Engineer: The target is a bacterial HTH arsR-type domain-containing protein: MKTLTIGIMSQDKIRERVLAIAKGDITPVENEPKIWFTSMRSLAEVLSDENRALLKVIFEQNPQSISSLAAMTGRKSSNLSRTLKTMSNYGIVEMRRENHHVRPIARATDFQILAA

The starting minibinder is: SEELRRELREVVRKLQEAYEEYKRRFPEKEIPPDAYYLYKRKMAIEDLNAEELKLIIRRLRIYMKRVEKAMQ

Predicted structure:
Amino acid sequence: MKTLTIGIMSQDKIRERVLAIAKGDITPVENEPKIWFTSMRSLAEVLSDENRALLKVIFEQNPQSISSLAAMTGRKSSNLSRTLKTMSNYGIVEMRRENHHVRPIARATDFQILAA
Amino acid sequence: SEELRRELREVVRKLQEAYEEYKRRFPEKEIPPDAYYLYKRKMAIEDLNAEELKLIIRRLRIYMKRVEKAMQ
């Protein structure tokens, strides 16, 4: 089971920090959260109870494809693809291309949240 | 500037692809946290002025050169 540290930081603070890093004024440390949400609301939408349960299914069952995951969960492939793409954009899921399929890989199933 | 925002999106895309390949080749190595922060951050770029866009683009191109060198 893999735990990731997630940060919450407003858009204004993200902008300030991005610019400071680009200027070289700040260097993020190795243990800084690698996944960031702009609000508690956006975090709850992406890491809802249902989506966290989905991550556990992916981690425990190791599905070979989105179609296999749809069969395991009873969810439509189109809805899963949208959800998985969103989580992939945040870095929570990796979408790995393997020959004729795209296999989802859960990067984490448990989360530690640091609100800034 | 719309041209600078287009350039930024393109550099981010290329850097993300490069680091995805880097991770496949060197799965035990950590991605540099400053690079990871900049190309993975979902930031609204519409609010950035031209100087801010240029600054970020310049830094991202430095990371691109570094990752390309690391994969040689």
């Amino acid at each position: 089971m893999k735990t990731l540290t997630i940060g919450i930081m407003s858009q204004d603070k993200i902008r300030e920090r991005v610019l400071a890093i680009a200027k070289g004024d700040i260097t993020p440390v190795e243990n800084e959260p690698k996944i960031w949400f702009t609000s508690m609301r956006s975090l709850a939408e992406v890491l809802s109870d249902e989506n966290r349960a989905l991550l556990k299914v992916i981690f425990e069952q190791n599905p070979q494809s989105i179609s296999s995951l749809a069969a395991m969960t009873g969810r439509k492939s189109s809805n899963l693809s949208r959800t998985l793409k969103t989580m992939s954009n945040y870095g929570i899921v990796e979408m790995r291309r393997e020959n004729h399929h795209v296999r989802p890989i859960a990067r984490a199933t448990d989360f530690q949240i640091l609100a800034a | 500037s719309e041209e600078l925002r287009r350039e930024l999106r393109e550099v981010v895309r290329k850097l993300q692809e490069a680091y995805e390949e880097y991770k496949r080749r060197f799965p035990e190595k950590e991605i540099p946290p400053d690079a990871y922060y900049l190309y993975k951050r979902k930031m609204a770029i519409e609010d950035l002025n031209a100087e801010e866009l240029k600054l970020i683009i310049r830094r991202l191109r430095i990371y691109m050169k570094r990752v390309e060198k690391a994969m040689q």

Analyst: All structures and effects on binding here are computed, not measured.

Engineer: Binder D34, in helix 2, rests against target P28. Is D34E neutral for binding?

Analyst: Yes, it is predicted to be neutral. The longer glutamate reaches target I21 as well as P28, without evident benefit. The starting design remains our baseline.

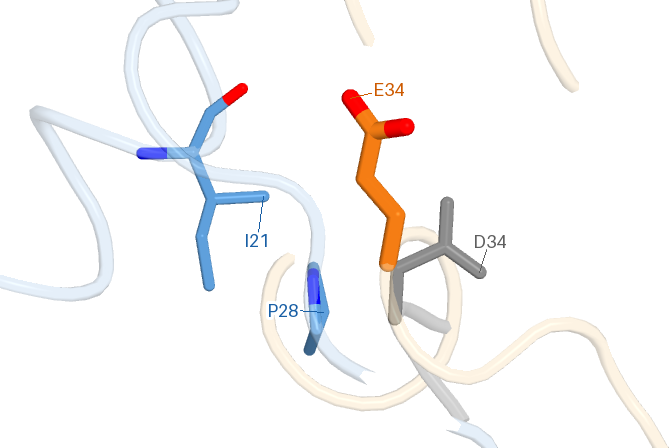
D34E beside target I21 and P28, with the old side chain gray, the new one orange and target residues blue. Only one of the repeated predictions is pictured each time, with dashes for its possible hydrogen bonds; the description keeps to bonds found in a majority of the models.

Engineer: Binder K23, in helix 1, sits near the like-charged target R107, and R41, in helix 2, touches target I14 and W36. Does K23E+R41V bind tighter or looser than the baseline?

Analyst: Much tighter, by prediction, and it becomes the baseline. The pose shifts, E23 forms a salt bridge with target R107 despite nearby E94, and V41 grazes target V18. Turning repulsion into attraction plausibly helps, but the two substitutions' effects cannot be separated.

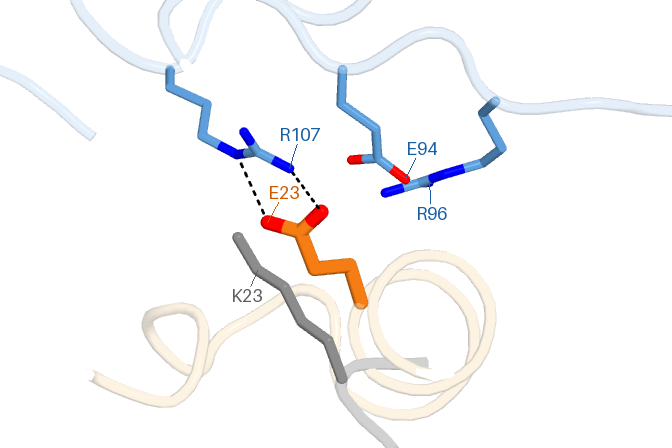
K23E with target E94, R96 and R107.

Engineer: Binder I56, in helix 3, lies against target V18 and L19. Does I56V reduce affinity?

Analyst: No, predicted affinity is steady. Valine only brushes those residues and target A22, so a little less hydrophobic bulk seems tolerable. The baseline keeps I56.

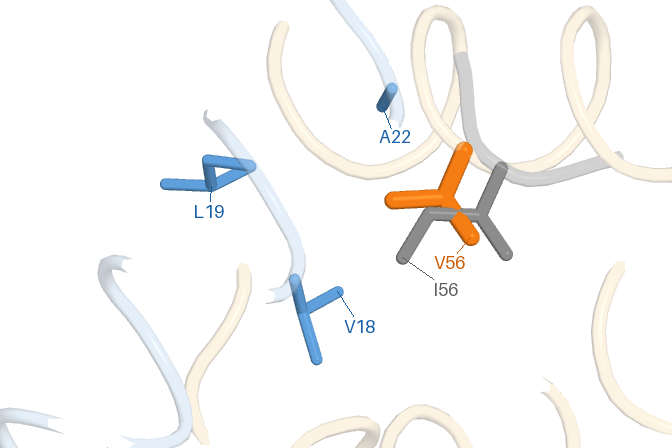
I56V with target V18, L19 and A22.

Engineer: Binder V41 grazes target V18, and L48, in a loop, touches target L19. Is V41M+L48W neutral?

Analyst: No, it is predicted to be very detrimental and is dropped. M41 meets target V18, W48 spreads across target R15, V18 and L19, and the pose shifts. Either larger side chain may crowd this target helix.

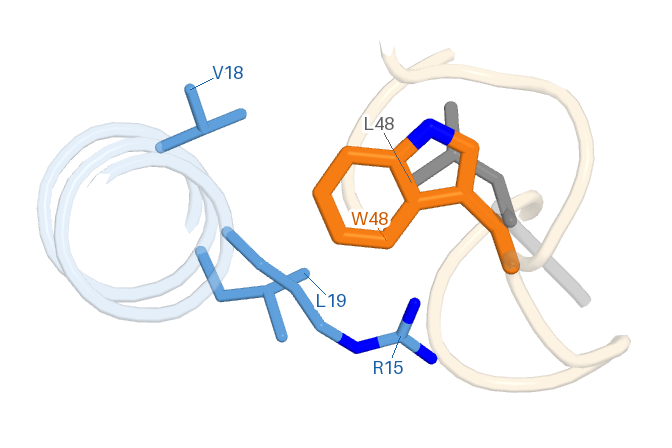
L48W with target R15, V18 and L19.

Engineer: Binder E23 pairs with target R107, while E52, in helix 3, pairs with target R15 and touches L19. Is E23S+E52Y tighter or looser?

Analyst: Far looser in the prediction, so the baseline stands. No reliable pose emerges to show new contacts. Removing both salt-bridging carboxylates is a plausible cause.

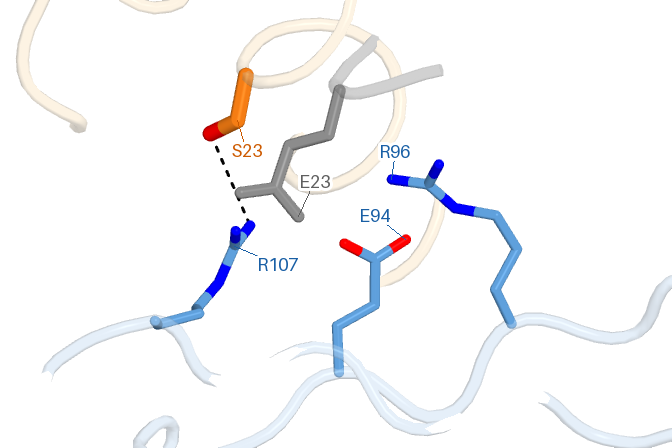
E23S with target E94, R96 and R107.

Engineer: Binder A44, in helix 2, lightly touches target Q11 and R15. Does A44D reduce affinity?

Analyst: Yes, computed affinity falls, so alanine stays. D44 contacts target Q11 and hydrogen-bonds to it through its own backbone, but the pose shifts and binder Y36 leaves target I35. The short, branched polar group may fit poorly here.

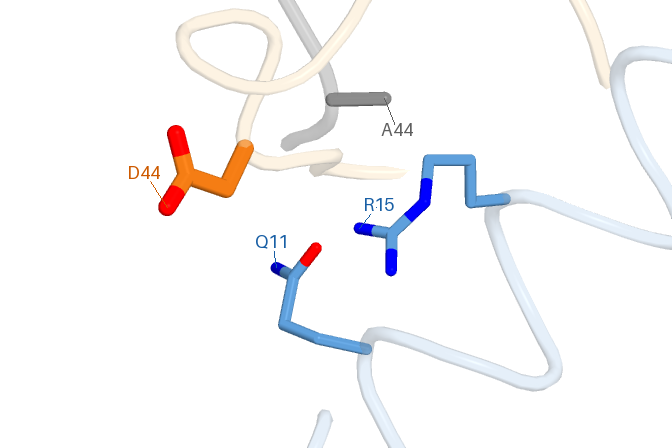
A44D with target Q11 and R15.

Engineer: Binder E23 bridges to target R107 and lies against target E94. Is E23D neutral?

Analyst: Yes, as modelled. Aspartate keeps both contacts, suggesting that either acidic side chain is long enough. The baseline retains E23.

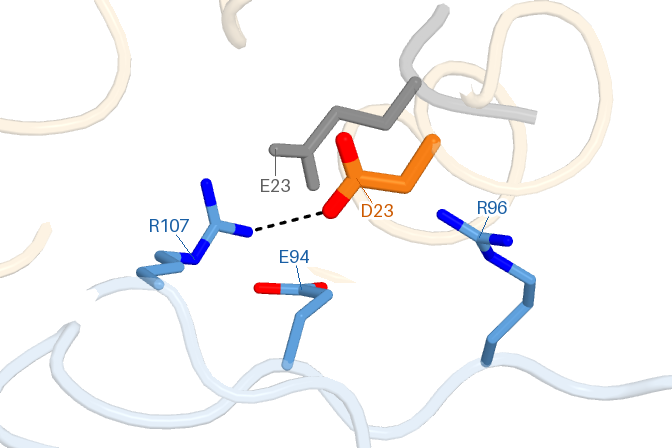
E23D with target E94, R96 and R107.

Engineer: Binder Y37, in helix 2, nestles against target V18 and I21 and hydrogen-bonds to V18's backbone. Binder E52 pairs with target R15. Is Y37K+E52D tighter or looser?

Analyst: It is predicted to be far looser and is set aside. The pose is too uncertain to read. Losing the aromatic ring, shortening the acid, or both could be responsible.

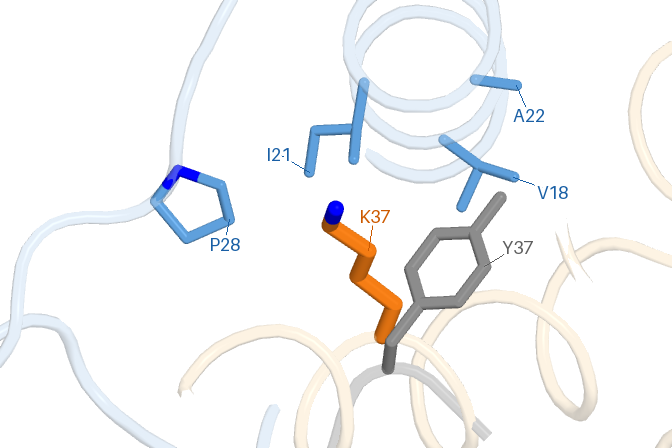
Y37K with target V18, I21, A22 and P28.

Engineer: Binder Y36, in helix 2, leans on target K34 and I35. Does Y36N reduce affinity?

Analyst: No, modelled affinity holds, and the baseline is unchanged. Asparagine still touches target K34 but not I35, so this ring appears dispensable here.

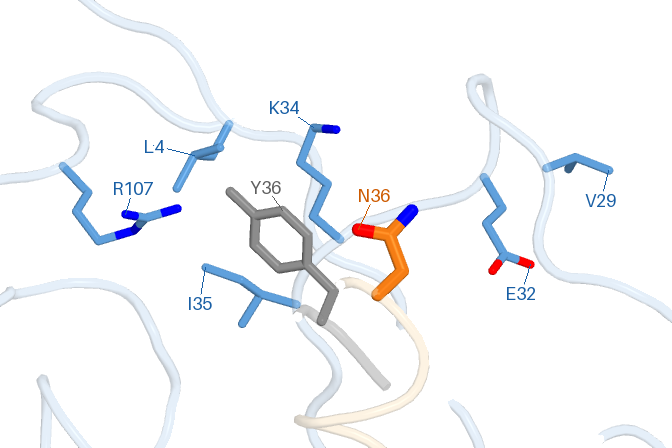
Y36N with target L4, V29, E32, K34, I35 and R107.

Engineer: Binder K40, in helix 2, hydrogen-bonds to the backbone of target K34 and touches target W36. Is K40S neutral?

Analyst: No, it is predicted to be beneficial and joins the baseline. Serine just skims target I14, V18 and W36. A small, uncharged residue may suit this hydrophobic patch well enough to outweigh the lost hydrogen bond.

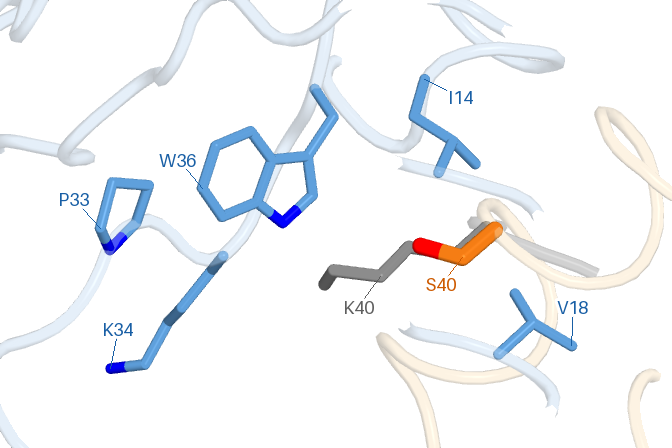
K40S with target I14, V18, P33, K34 and W36.

Engineer: Binder A44 now rests on target R15. Is the A44N candidate tighter or looser?

Analyst: Looser, by prediction, so it is not kept. N44's backbone bonds to target Q11, the pose shifts, and binder Y37 loses its hydrogen bond to target V18. Asparagine resembles aspartate but is uncharged, which suggests a problem of shape or polarity.

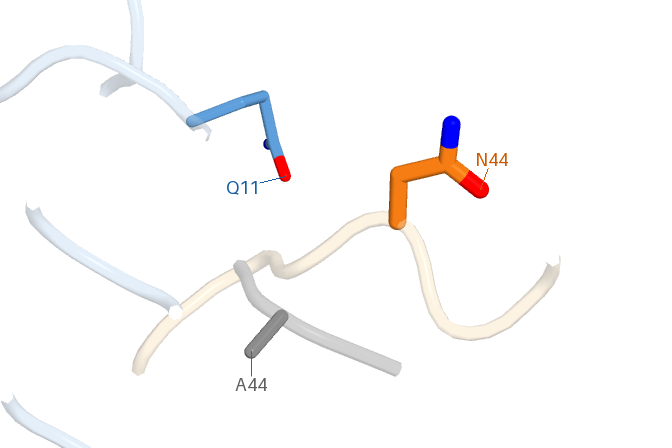
A44N with target Q11, the old binder overlaid on the new pose.

Engineer: Binder E52 bridges to target R15 and touches L19. Does E52V reduce affinity?

Analyst: Yes, predicted affinity decreases, and E52 stays. Valine still touches target L19, but the salt bridge disappears, as does the bond from binder D47's backbone to target R15. Hydrophobic contact alone apparently cannot replace the charge pair.

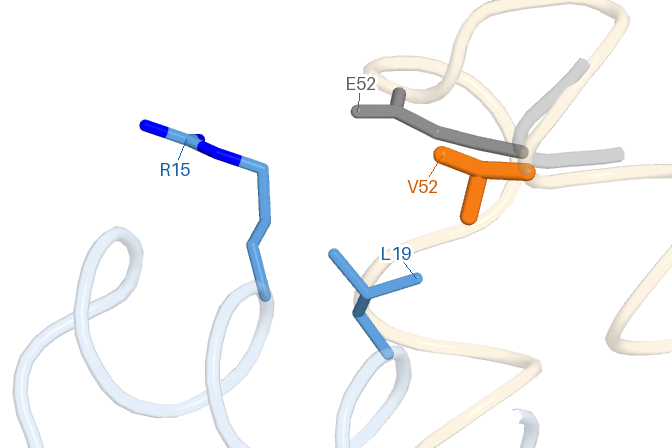
E52V with target R15 and L19.

Engineer: Binder M43, in helix 2, touches target I14 and bonds through its backbone to target Q11, while A44 meets target R15. Is M43I+A44Q neutral?

Analyst: Yes, it is computed to be neutral, leaving the baseline as it is. I43 only brushes target Q11 and W36, while Q44 lies against target I14 and R15. Glutamine may make up for the packing that methionine supplied.

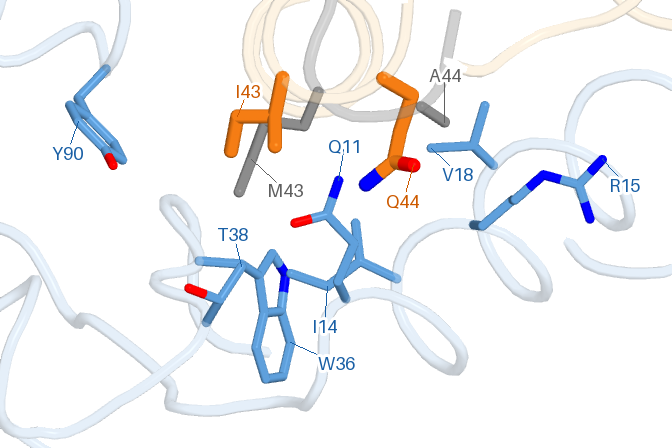
M43I+A44Q with target Q11, I14, R15, V18, W36, T38 and Y90.

Engineer: A44G removes the binder methyl group next to target R15. Is that candidate tighter or looser?

Analyst: Neither; predicted affinity matches the baseline, which keeps A44. Glycine's backbone bonds to target Q11. Aspartate and asparagine make that bond too, so it does not explain the differing outcomes.

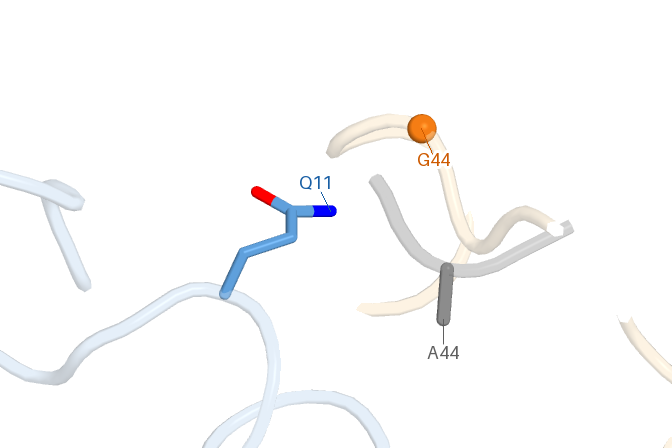
A44G with target Q11, the old binder overlaid on the new pose.

Engineer: Binder Y37 contacts target V18 and I21 and bonds to V18's backbone. Does Y37K alone reduce affinity?

Analyst: Yes, modelled affinity drops sharply, so tyrosine stays. Lysine touches target I21 and I26 but loses both interactions with V18. This site seems to favor a ring that covers hydrophobic surface while placing a hydroxyl by the backbone.

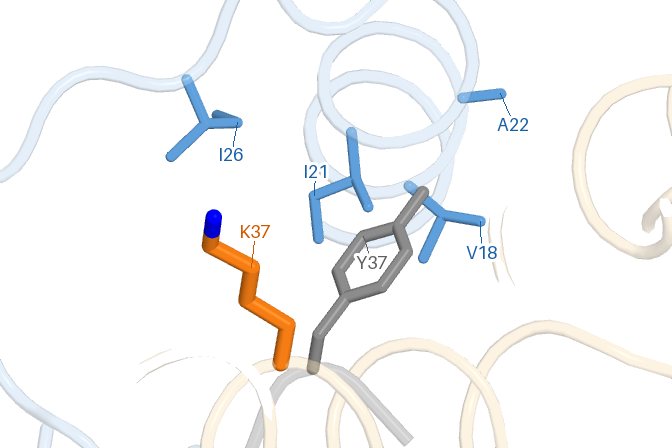
Y37K with target V18, I21, A22 and I26.

Engineer: Binder R59, in helix 3, hydrogen-bonds to the backbone of target I21 and A22 and rests on A22. Is R59K neutral?

Analyst: Yes, in the prediction. Lysine lies against both residues without the hydrogen bonds, suggesting those bonds add little. The baseline keeps R59.

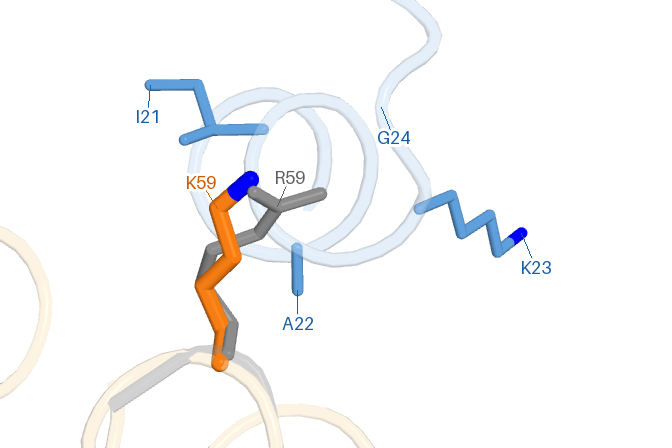
R59K with target I21, A22, K23 and G24.

Engineer: In the current baseline, binder D34 has no consistent contact with the target. Is D34E tighter or looser in this setting?

Analyst: Much tighter, as predicted, and it becomes the baseline. E34 merely grazes target P28, which hardly explains the gain. Elsewhere, binder R24 gains a salt bridge with target E94, though it also nears target R96, so the benefit may be indirect.

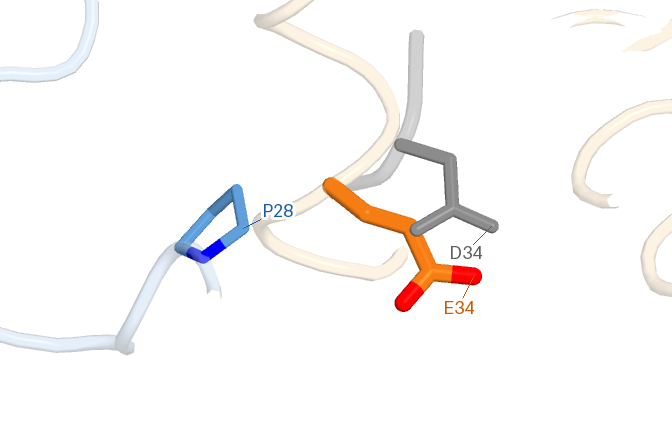
D34E with target P28.

Engineer: Binder Y36 now touches target L4, K34 and I35, and E52 still pairs with target R15. Does Y36R+E52K reduce affinity?

Analyst: Yes, computed affinity falls steeply, and neither is kept. R36 touches target E30 and K34 and bonds to that glutamate's backbone. K52 keeps target L19 but loses the salt bridge. Positive charges near target K34 and R15 may be unfavorable, though each one's share is unknown.

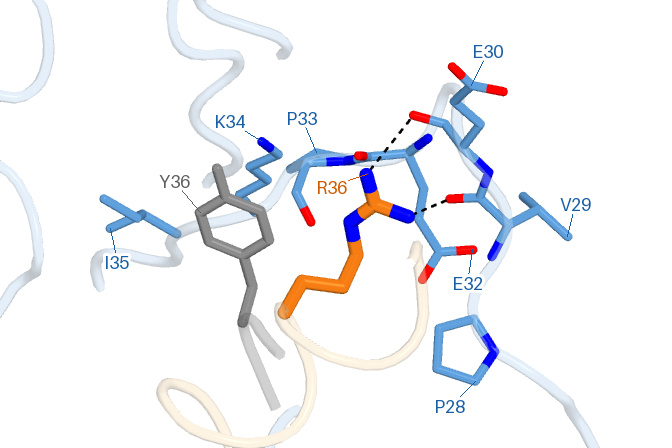
Y36R with target P28, V29, E30, E32, P33, K34 and I35.

Engineer: Binder Q16, in helix 1, skims target S88, and Y36 lies against target L4, K34 and I35. Is Q16E+Y36K neutral?

Analyst: No, it is predicted to be strongly detrimental, so the baseline holds. E16 makes no lasting contact, and K36 touches target E32 and K34 but loses L4 and I35. Since asparagine is tolerated at 36 in an earlier baseline, the added charge may matter more than the missing ring, but Q16E could also contribute.

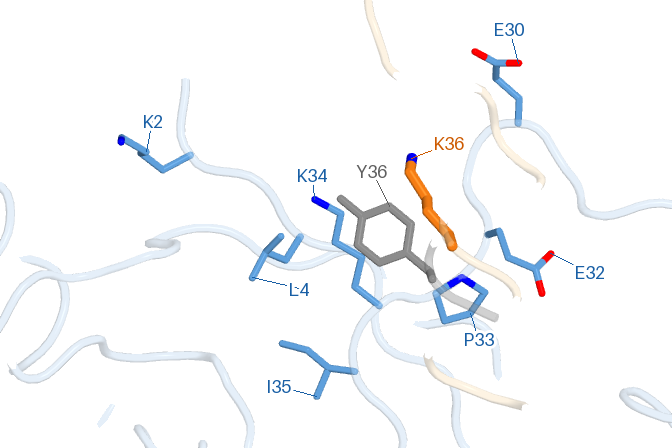
Y36K with target K2, L4, E30, E32, P33, K34 and I35.

Engineer: Which candidate ranks best overall?

Analyst: K23E+D34E+K40S+R41V, predicted to bind far better than the start: SEELRRELREVVRKLQEAYEEYERRFPEKEIPPEAYYLYSVKMAIEDLNAEELKLIIRRLRIYMKRVEKAMQ

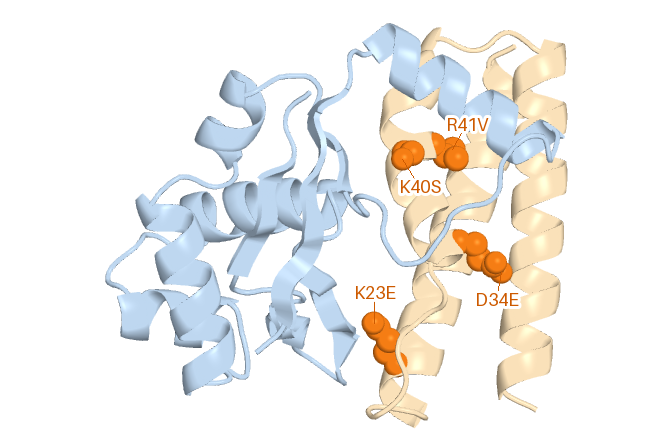
The final complex, with the target pale blue, the binder pale orange and side chains that differ from the start as orange spheres.

Engineer: What does this target want from a binder?

Analyst: The predictions favor hydrophobic cover over target V18, L19 and I21, supplied by binder Y37, L48 and I56. The clearest preferences are tyrosine at binder position 37, which both packs and hydrogen-bonds, and glutamate at 52, opposite target R15. They also favor a small serine at 40 and, as a pair, an acid at 23 facing target R107 with valine at 41. Glutamate at 34 helps once those substitutions are present, but not in the starting design.

Conservative substitutions at binder positions 56 and 59 appear tolerated, as does glycine at 44. The predictions argue against lysine at 37, losing the salt bridge at 52, and aspartate or asparagine at 44. Less certainly, because the evidence comes from paired substitutions, they also disfavor positive charge at 36 and enlarging 41 and 48 together.